# Side-chain swaps in a minibinder against an Arcanobacterium pyrophosphohydrolase

The target was a (deoxy)nucleoside triphosphate pyrophosphohydrolase from Arcanobacterium, possibly one domain of it: MAGVESENDVSEKIIRVSGGIFYQAGKILAAQRASGRDLAEYWEFPGGKIEAGESGREALYRELKEELQVEAEIGEFFARSTYRYSFGTVILDTYFCAWRSGDWKLHVHKELRWLAISELLTLQWAPADVPIIEKLLQEDFSAGIY

The starting design was a 72-residue minibinder: NEEEEKEIEKIKKRMEELKEEAEKSKSEIIRNIYKNIEDFFPLVEGPYREIVIRYLKRQLKKLAKAIKEEKQ

In silico complex, binder last:
């Protein structure tokens, strides 16, 4: 029964996402998703879907400007996470980011929070973001260069 | 699970063994590593237990090495 079902028929939706890791003054920026959407009120790295014709870096730059009214320098790729949700498989690419200008306005997120490394796992993170956090815990001092 | 509980007990024992030397160290790095370990330890009761256990084990090894090198 289960062994003959075609998982390919039900899991074909792929959602490519870029996320930004801001590291400032020993803290990482986390963003809480708004109510009324998939993964409502879960925490994530700010960013959004990569649109057709965009690179991951271009999508991230655009999303940070749209969602948070921030212009950021998109630095080095950090890590990729793949997670299979009921609504589709998310492939999350993350990049270190440096703030250049802007006021951190909340256009779509419920809350932004700057967290010490020890505070990251006190929040409920979107599953796709959790592997990124574990990797950060292994290499958190390298993020300080940006 | 039973494996995780055993690991948590080992971590707790190791923290107690290193506490005095870490807290009294002249090295800010050593003191900070120990404080991070203390801040993370309660999180073994949270939803990310495996990640926290792995983190604490790595930090305790780093701490012990740093203390040993300070004595030399």
């Amino acid at each position: 029964m289960a062994g003959v079902e075609s998982e390919n028929d039900v899991s074909e939706k792929i959602i490519r996402v870029s996320g930004g890791i801001f590291y400032q003054a020993g803290k990482i920026l986390a963003a809480q998703r708004a109510s009324g959407r998939d993964l409502a009120e879960y925490w994530e790295f700010p960013g959004g879907k990569i649109e057709a014709g965009e690179s991951g870096r271009e999508a991230l730059y655009r999303e940070l400007k749209e969602e948070l009214q921030v212009e950021a320098e998109i630095g080095e790729f950090f890590a990729r996470s793949t997670y299979r949700y009921s609504f589709g498989t998310v492939i999350l690419d993350t990049y270190f980011c440096a703030w250049r200008s802007g006021d951190w306005k909340l256009h779509v997120h419920k809350e932004l929070r700057w967290l010490a490394i020890s505070e990251l796992l006190t929040l409920q993170w979107a599953p796709a973001d959790v592997p990124i956090i574990e990797k950060l815990l292994q290499e958190d001092f390298s993020a300080g260069i940006y | 699970n039973e494996e995780e509980e055993k690991e948590i007990e080992k971590i707790k024992k190791r923290m107690e063994e290193l506490k005095e030397e870490a807290e009294k160290s002249k090295s800010e790095i050593i003191r900070n590593i120990y404080k991070n370990i203390e801040d993370f330890f309660p999180l073994v009761e949270g939803p990310y237990r495996e990640i926290v256990i792995r983190y604490l084990k790595r930090q305790l090894k780093k701490l012990a090495k740093a203390i040993k090198e300070e004595k030399q």

The site lay near the target's C-terminus, where hydrophobic Ile117, Leu121, Val130 and Leu137 were bordered by polar Ser118, Glu134 and Gln138. The binder met it with helix 2, helix 3 and the loop between them. Below, residues numbered above 100 are the target's, and all others are the binder's.

All structures and binding effects here are model predictions, and experiments might disagree. Each candidate was compared with the baseline, the best design up to that point.

## p.Leu43Gly and p.Arg58Leu

Leu43, on helix 2, grazed the target's Ser118, Leu121 and Thr122, while Arg58, on helix 3, rested against Gln138. Predicted affinity decreased. The pose shifted, Gly43 only brushed Thr122, and Leu58 had no lasting contact. Lost reach at either position could have been responsible, as could glycine's tendency to loosen helices.

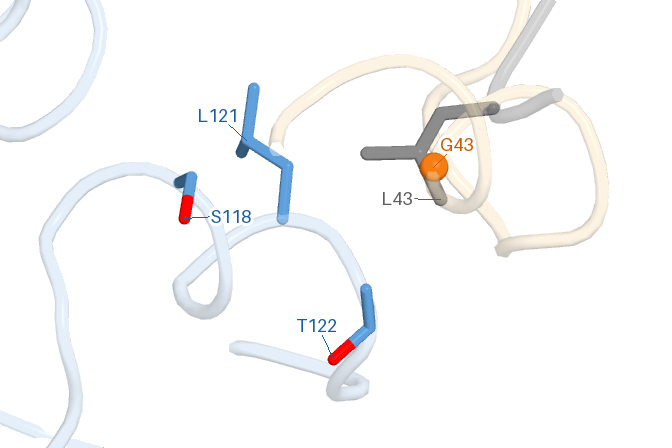
The p.Leu43Gly swap near Ser118, Leu121 and Thr122, with the old side chain gray, the new one orange and target residues blue. Only one of the repeated predictions is pictured each time, with dashes for its possible hydrogen bonds; the text goes by what most predictions agree on, which may be fewer bonds.

## p.Phe40His and p.Ile51Leu

Phe40, on helix 2, lay against the target's Ile117, Ser118 and Leu137, and Ile51, on helix 3, against Glu134. This candidate came out behind in the prediction. Leu51 added Leu121, but His40 kept only Ser118. A smaller, more polar ring probably covered the hydrophobic surface less well, although the leucine may have shared the blame.

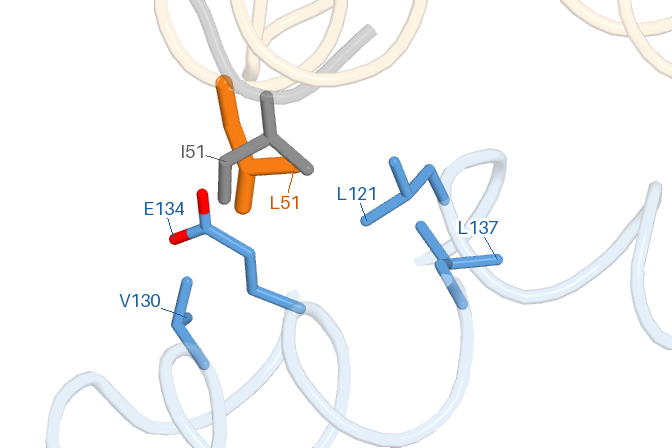
The p.Ile51Leu swap among the target's Leu121, Val130, Glu134 and Leu137.

## p.Phe40Tyr

This swap added a hydroxyl to the ring that touched Ile117, Ser118 and Leu137. The modelled interface deteriorated. Yet Tyr40 kept all three partners, reached Leu121 and hydrogen-bonded to the backbone of Ile117, so the contacts did not explain the loss. Stripping water from a polar group may have cost more than the bond repaid.

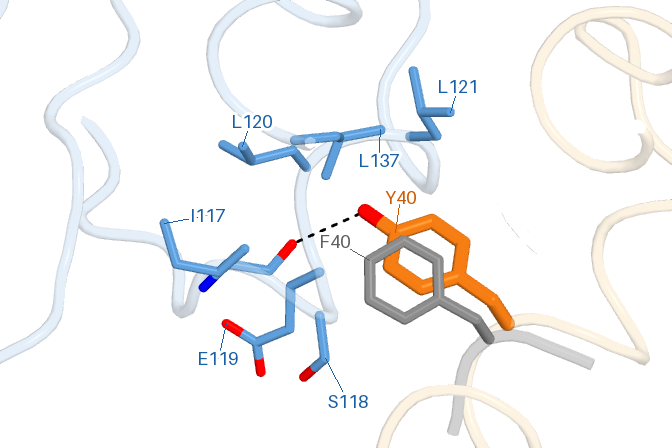
The p.Phe40Tyr swap with the target's Ile117, Ser118, Leu121 and Leu137.

## p.Arg58Gln and p.Lys62Val

Of these two helix 3 residues, Arg58 leaned on the target's Gln138 and Lys62 had no regular partner. The candidate was far inferior by the score. The binder adopted a different pose, with neither new residue in steady contact. Removing two positive charges near an acidic stretch of the target may have unsettled it.

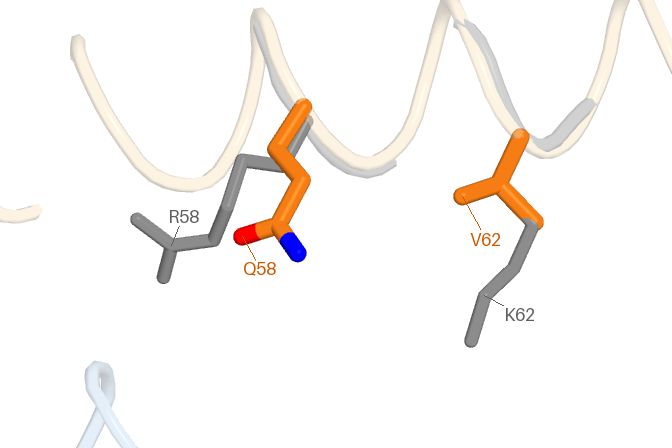
The p.Arg58Gln and p.Lys62Val swaps, with the old binder laid onto the new pose and no target residue near enough to draw.

## p.Ile51Ala

Ile51, which packed against the target's Glu134, was trimmed to a methyl side chain. Predicted affinity fell steeply, and the binder could no longer be placed with confidence. This single swap suggested that bulk at position 51 mattered more than its one partner implied, perhaps by filling space between helix 3 and the target.

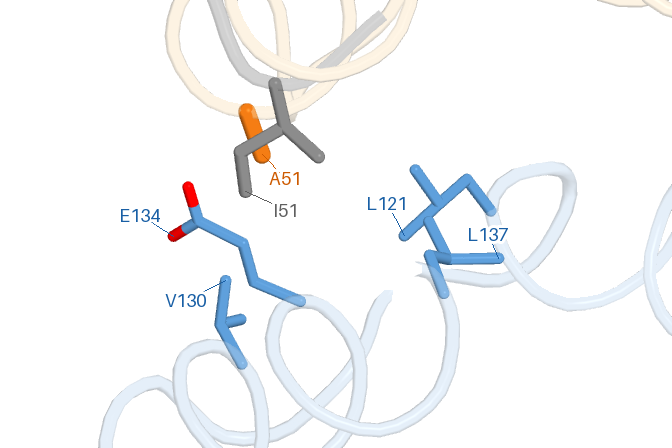
The p.Ile51Ala swap among the target's Leu121, Val130, Glu134 and Leu137.

## p.Val52Glu and p.Arg54Asn

On helix 3, Val52 lightly touched the target's Leu121, and Arg54 formed a salt bridge with Glu134. The pair was predicted to be severely damaging. No reliable pose emerged. Asparagine could not supply the salt bridge, and glutamate brought charge near a hydrophobic surface; either might have accounted for the result.

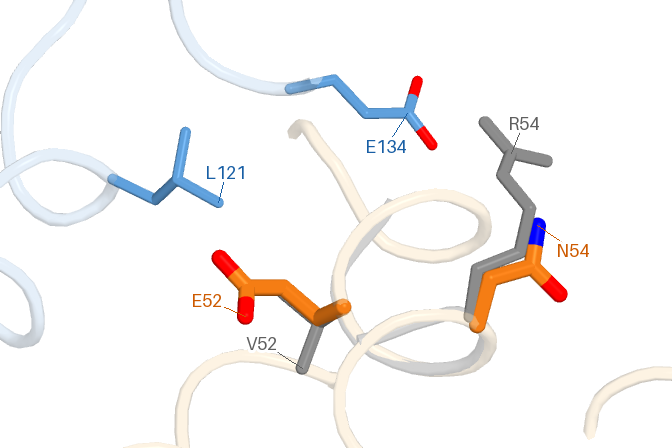
The p.Val52Glu and p.Arg54Asn swaps laid onto the earlier pose, beside the target's Leu121 and Glu134.

## p.Tyr48Phe and p.Val52Thr

Tyr48, in the binder's loop, packed against Leu121 and Val130 and hydrogen-bonded to the backbone of Trp125. Val52 skimmed Leu121. The candidate came out far behind in the prediction. Phe48 kept the packing but lost the bond, while Thr52 touched Leu121 as lightly as before. The missing tyrosine hydroxyl was the likeliest cause, though added polarity at position 52 could have contributed.

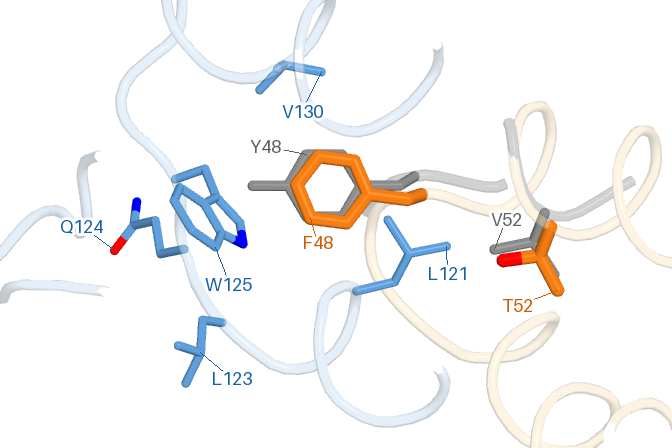
The p.Tyr48Phe and p.Val52Thr swaps near the target's Leu121, Trp125 and Val130.

## p.Asp39Gln and p.Tyr48Ser

Asp39, on helix 2, only just reached the target's Ser118, while Tyr48 engaged Leu121, Val130 and Trp125. The modelled interface deteriorated sharply.

Gln39 hydrogen-bonded to Ser118, and the binder's Phe40 and Pro47 gained packing. Ser48 kept Leu121 and bonded to the backbone of Leu123, but lost Val130 and Trp125; Arg58 also left Gln138. Together with the phenylalanine variant, this suggested that position 48 needed a hydroxyl held out on a ring.

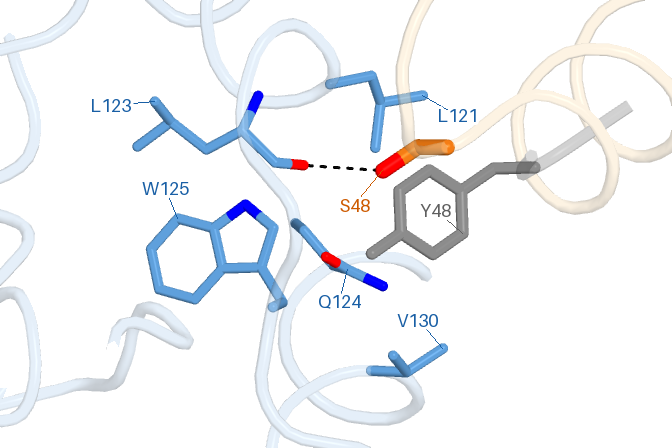
The p.Tyr48Ser swap with the target's Leu121, Leu123, Trp125 and Val130.

## p.Lys6Arg and p.Asp39Lys

Lys6, on helix 1, had no steady contact with the target, and Asp39 grazed Ser118. Predicted affinity increased, and both swaps entered the baseline. Arg6 also stayed clear of the target, whereas Lys39 packed against Ser118. Position 39 was thus the more plausible source of the gain, since a longer, positive side chain should suit the neighborhood of the target's Glu119.

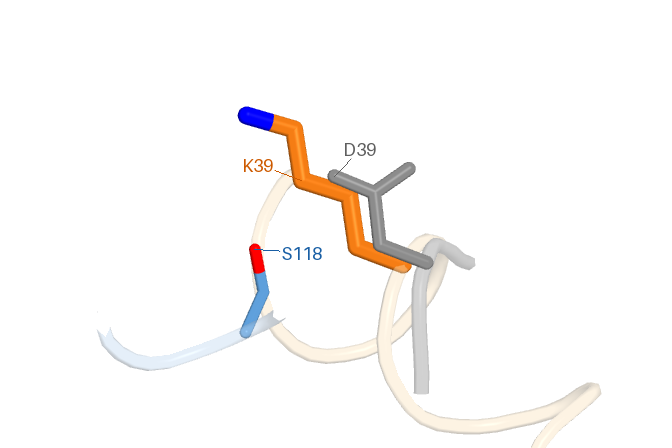
The p.Asp39Lys swap beside the target's Ser118.

## p.Lys39Leu and p.Val52Ile

Lys39 now rested on the target's Ser118, and Val52 remained at the fringe of Leu121. By the score, this candidate was inferior. Both replacements kept the same contacts, leaving no evident structural explanation. The lysine's charge may have been useful, or the larger isoleucine may have fitted poorly.

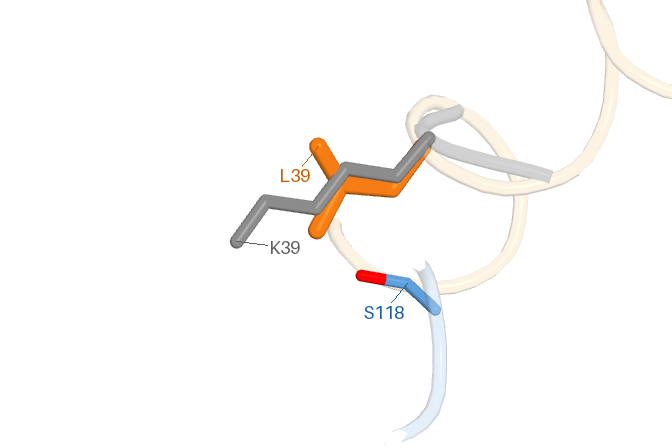
The p.Lys39Leu swap beside the target's Ser118.

## p.Asn32Lys and p.Ile51Val

Asn32, on helix 2, lacked a regular partner, while Ile51 lay against the target's Glu134. The combination was predicted to be damaging. Lys32 reached Tyr146, and Val51 retained Glu134. A cost from losing bulk at position 51 would agree with the alanine result, but these two swaps were not separated.

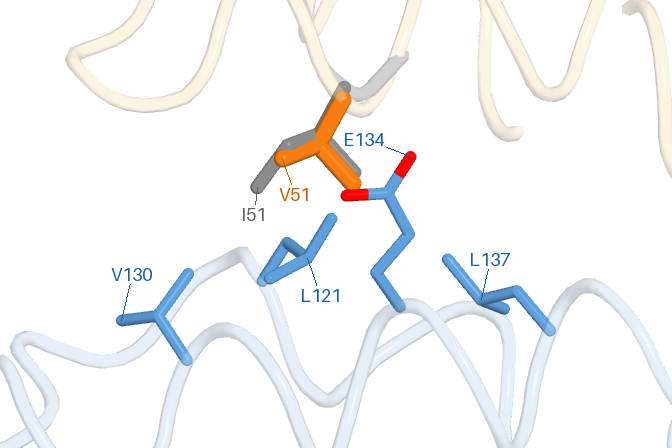
The p.Ile51Val swap among the target's Leu121, Val130, Glu134 and Leu137.

## p.Tyr55Val

Tyr55, on helix 3, packed against the target's Leu137. With valine in its place, the candidate came out ahead in the prediction and became the baseline.

The pose shifted, and Val55 touched Leu137, Gln138 and Phe141. On helix 2, Ile33 gained Ser142, while Asn36 packed against Phe141 and hydrogen-bonded to its backbone. The large ring had probably obstructed a closer fit with the target's C-terminal tail.

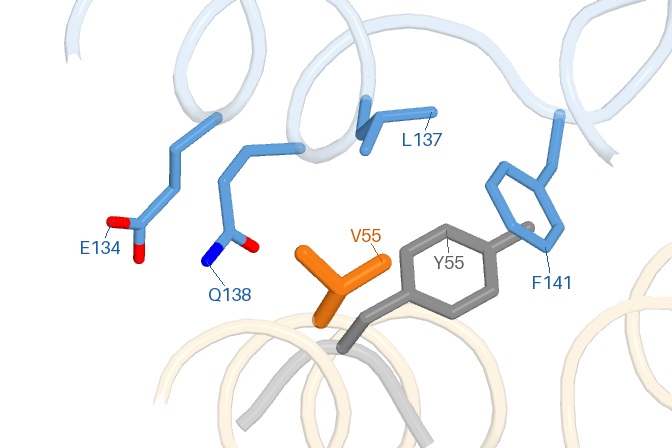
The p.Tyr55Val swap with the target's Glu134, Leu137, Gln138 and Phe141.

## p.Asn32Met and p.Arg54Thr

In the shifted pose, Asn32 touched the target's Ser142 and hydrogen-bonded to its backbone, and Arg54 still paired with Glu134. Predicted affinity dropped heavily. The binder had no dependable placement. Both swaps removed polar interactions, but a second collapse on replacing Arg54 strengthened the inference that its salt bridge was an anchor.

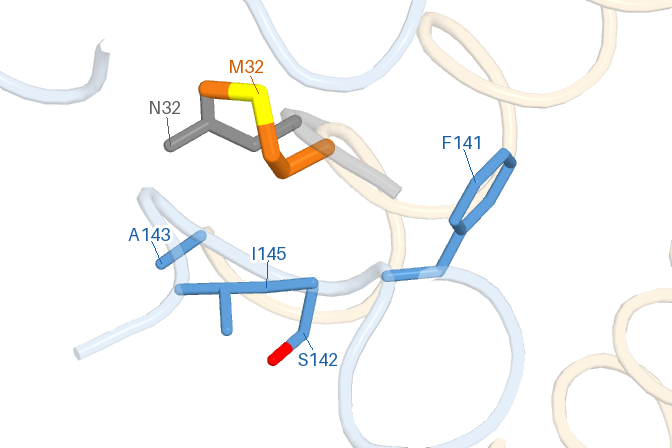
The p.Asn32Met swap near the target's Phe141, Ser142, Ala143 and Ile145.

## p.Lys35Gly and p.Leu43Tyr

On helix 2, Lys35 lay against the target's Ile145, and Leu43 against Leu121 and Thr122. The modelled interface became much worse. Tyr43 kept both partners and bonded to the backbone of Ser118, but Gly35 lost contact, and Arg58 lost a backbone hydrogen bond to Gln138. Glycine may have weakened the helix, or the tyrosine may have displaced it.

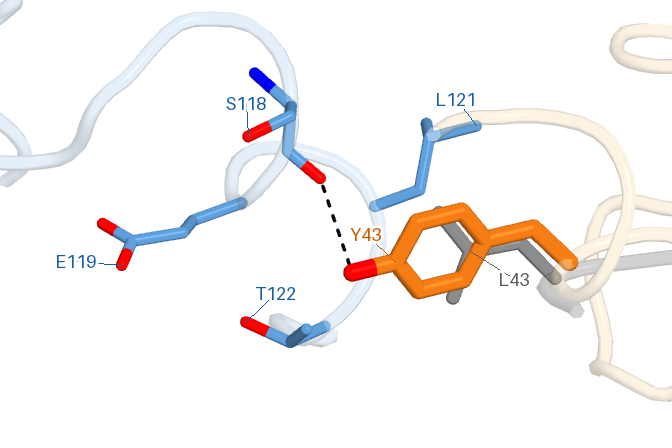
The p.Leu43Tyr swap with the target's Ser118, Glu119, Leu121 and Thr122.

## p.Asn36Phe and p.Gln59Lys

Asn36, on helix 2, hydrogen-bonded to the backbone of Phe141 and Ala143. Gln59, on helix 3, did so with Leu137 and Gln138, and both packed against Phe141. The swaps were predicted to be advantageous, and both were carried forward.

Phe36 settled against Ile117, Ser118 and Tyr146, while Lys59 bonded to the backbone of Leu137 and Glu139. Salt bridges appeared from Lys39 to Glu119 and from Lys62 to Asp140, although Ile33 lost Ser142, and Ile37 and Phe40 lost Phe141. Aromatic packing and better charge pairing probably outweighed those losses, but neither swap could be credited alone.

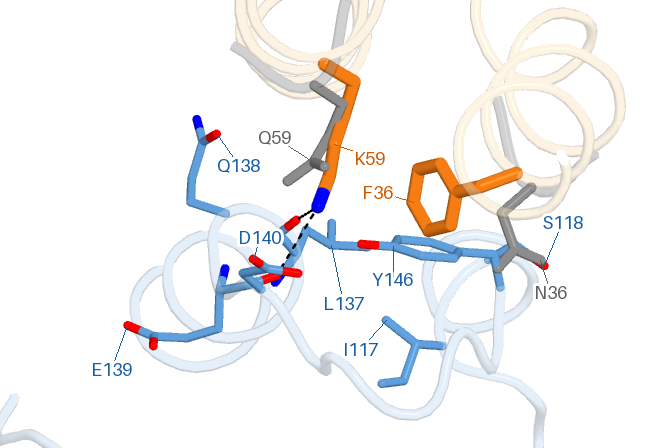
The p.Asn36Phe and p.Gln59Lys swaps with the target's Ile117, Ser118, Leu137, Glu139 and Tyr146.

## p.Ile29Met and p.Lys62Trp

Ile29, on helix 2, brushed the target's Ser142, and Lys62 paired with Asp140. The swaps were predicted to be tolerated, with about the same score, and the baseline stood. Neither new residue held a contact, and Leu43 lost Leu121. The Asp140 salt bridge therefore seemed dispensable, perhaps because it was exposed to water.

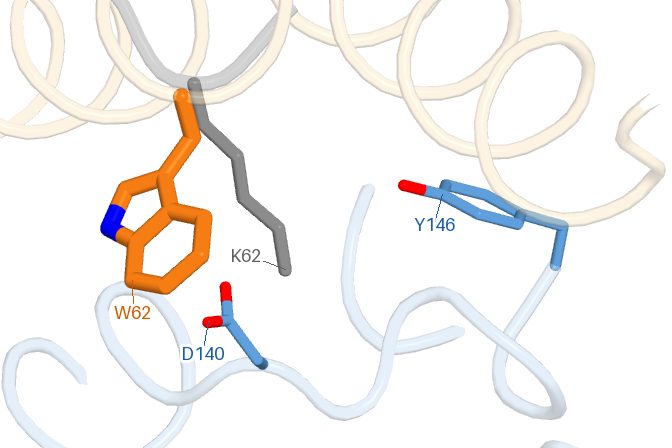
The p.Lys62Trp swap near the target's Asp140 and Tyr146.

## The final design and what the target wanted

The best design carried p.Lys6Arg, p.Asn36Phe, p.Asp39Lys, p.Tyr55Val and p.Gln59Lys. It came out far ahead of the start in the prediction, with a confidently modelled interface.

Its sequence was: NEEEEREIEKIKKRMEELKEEAEKSKSEIIRNIYKFIEKFFPLVEGPYREIVIRVLKRKLKKLAKAIKEEKQ

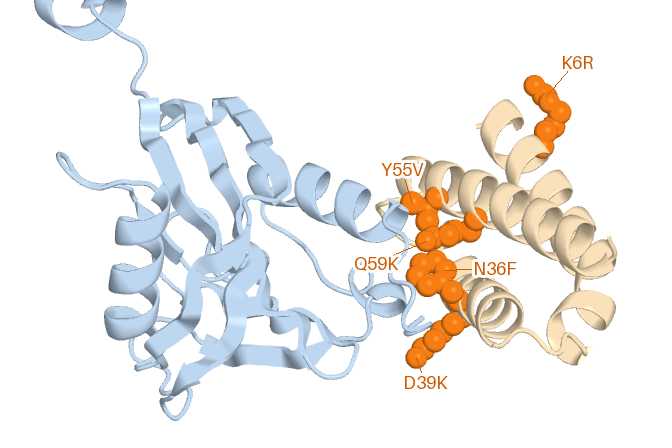
The final complex, with the target pale blue, the binder pale orange and side chains that differ from the start as orange spheres.

The predictions favored a hydrophobic center of carefully sized binder residues. Phe40 covered the target's Leu121 and Leu137, Ile51 lay against Leu121 and Glu134, and a small valine suited position 55 over Leu137. Single swaps supported all three choices. Leu43 on Leu121 and Thr122, and Phe36 on Ile117 and Tyr146, extended this surface, though their evidence came from paired swaps.

Paired swaps also pointed to two polar anchors: Tyr48, bonded to the backbone of Trp125, and Arg54, paired with Glu134. Around the rim, the predictions favored long, positive side chains, with Lys39 at Glu119 and Arg58 and Lys59 along the backbone from Leu137 to Glu139. Position 62 appeared more permissive.

The predictions argued against polar rings at position 40, shrinking Ile51, a bulky ring at position 55 and replacing either anchor. Candidates with glycine in helix 2 also fared poorly. Extra hydrogen bonds alone were a poor guide, since several candidates gained one and still fell behind in the prediction.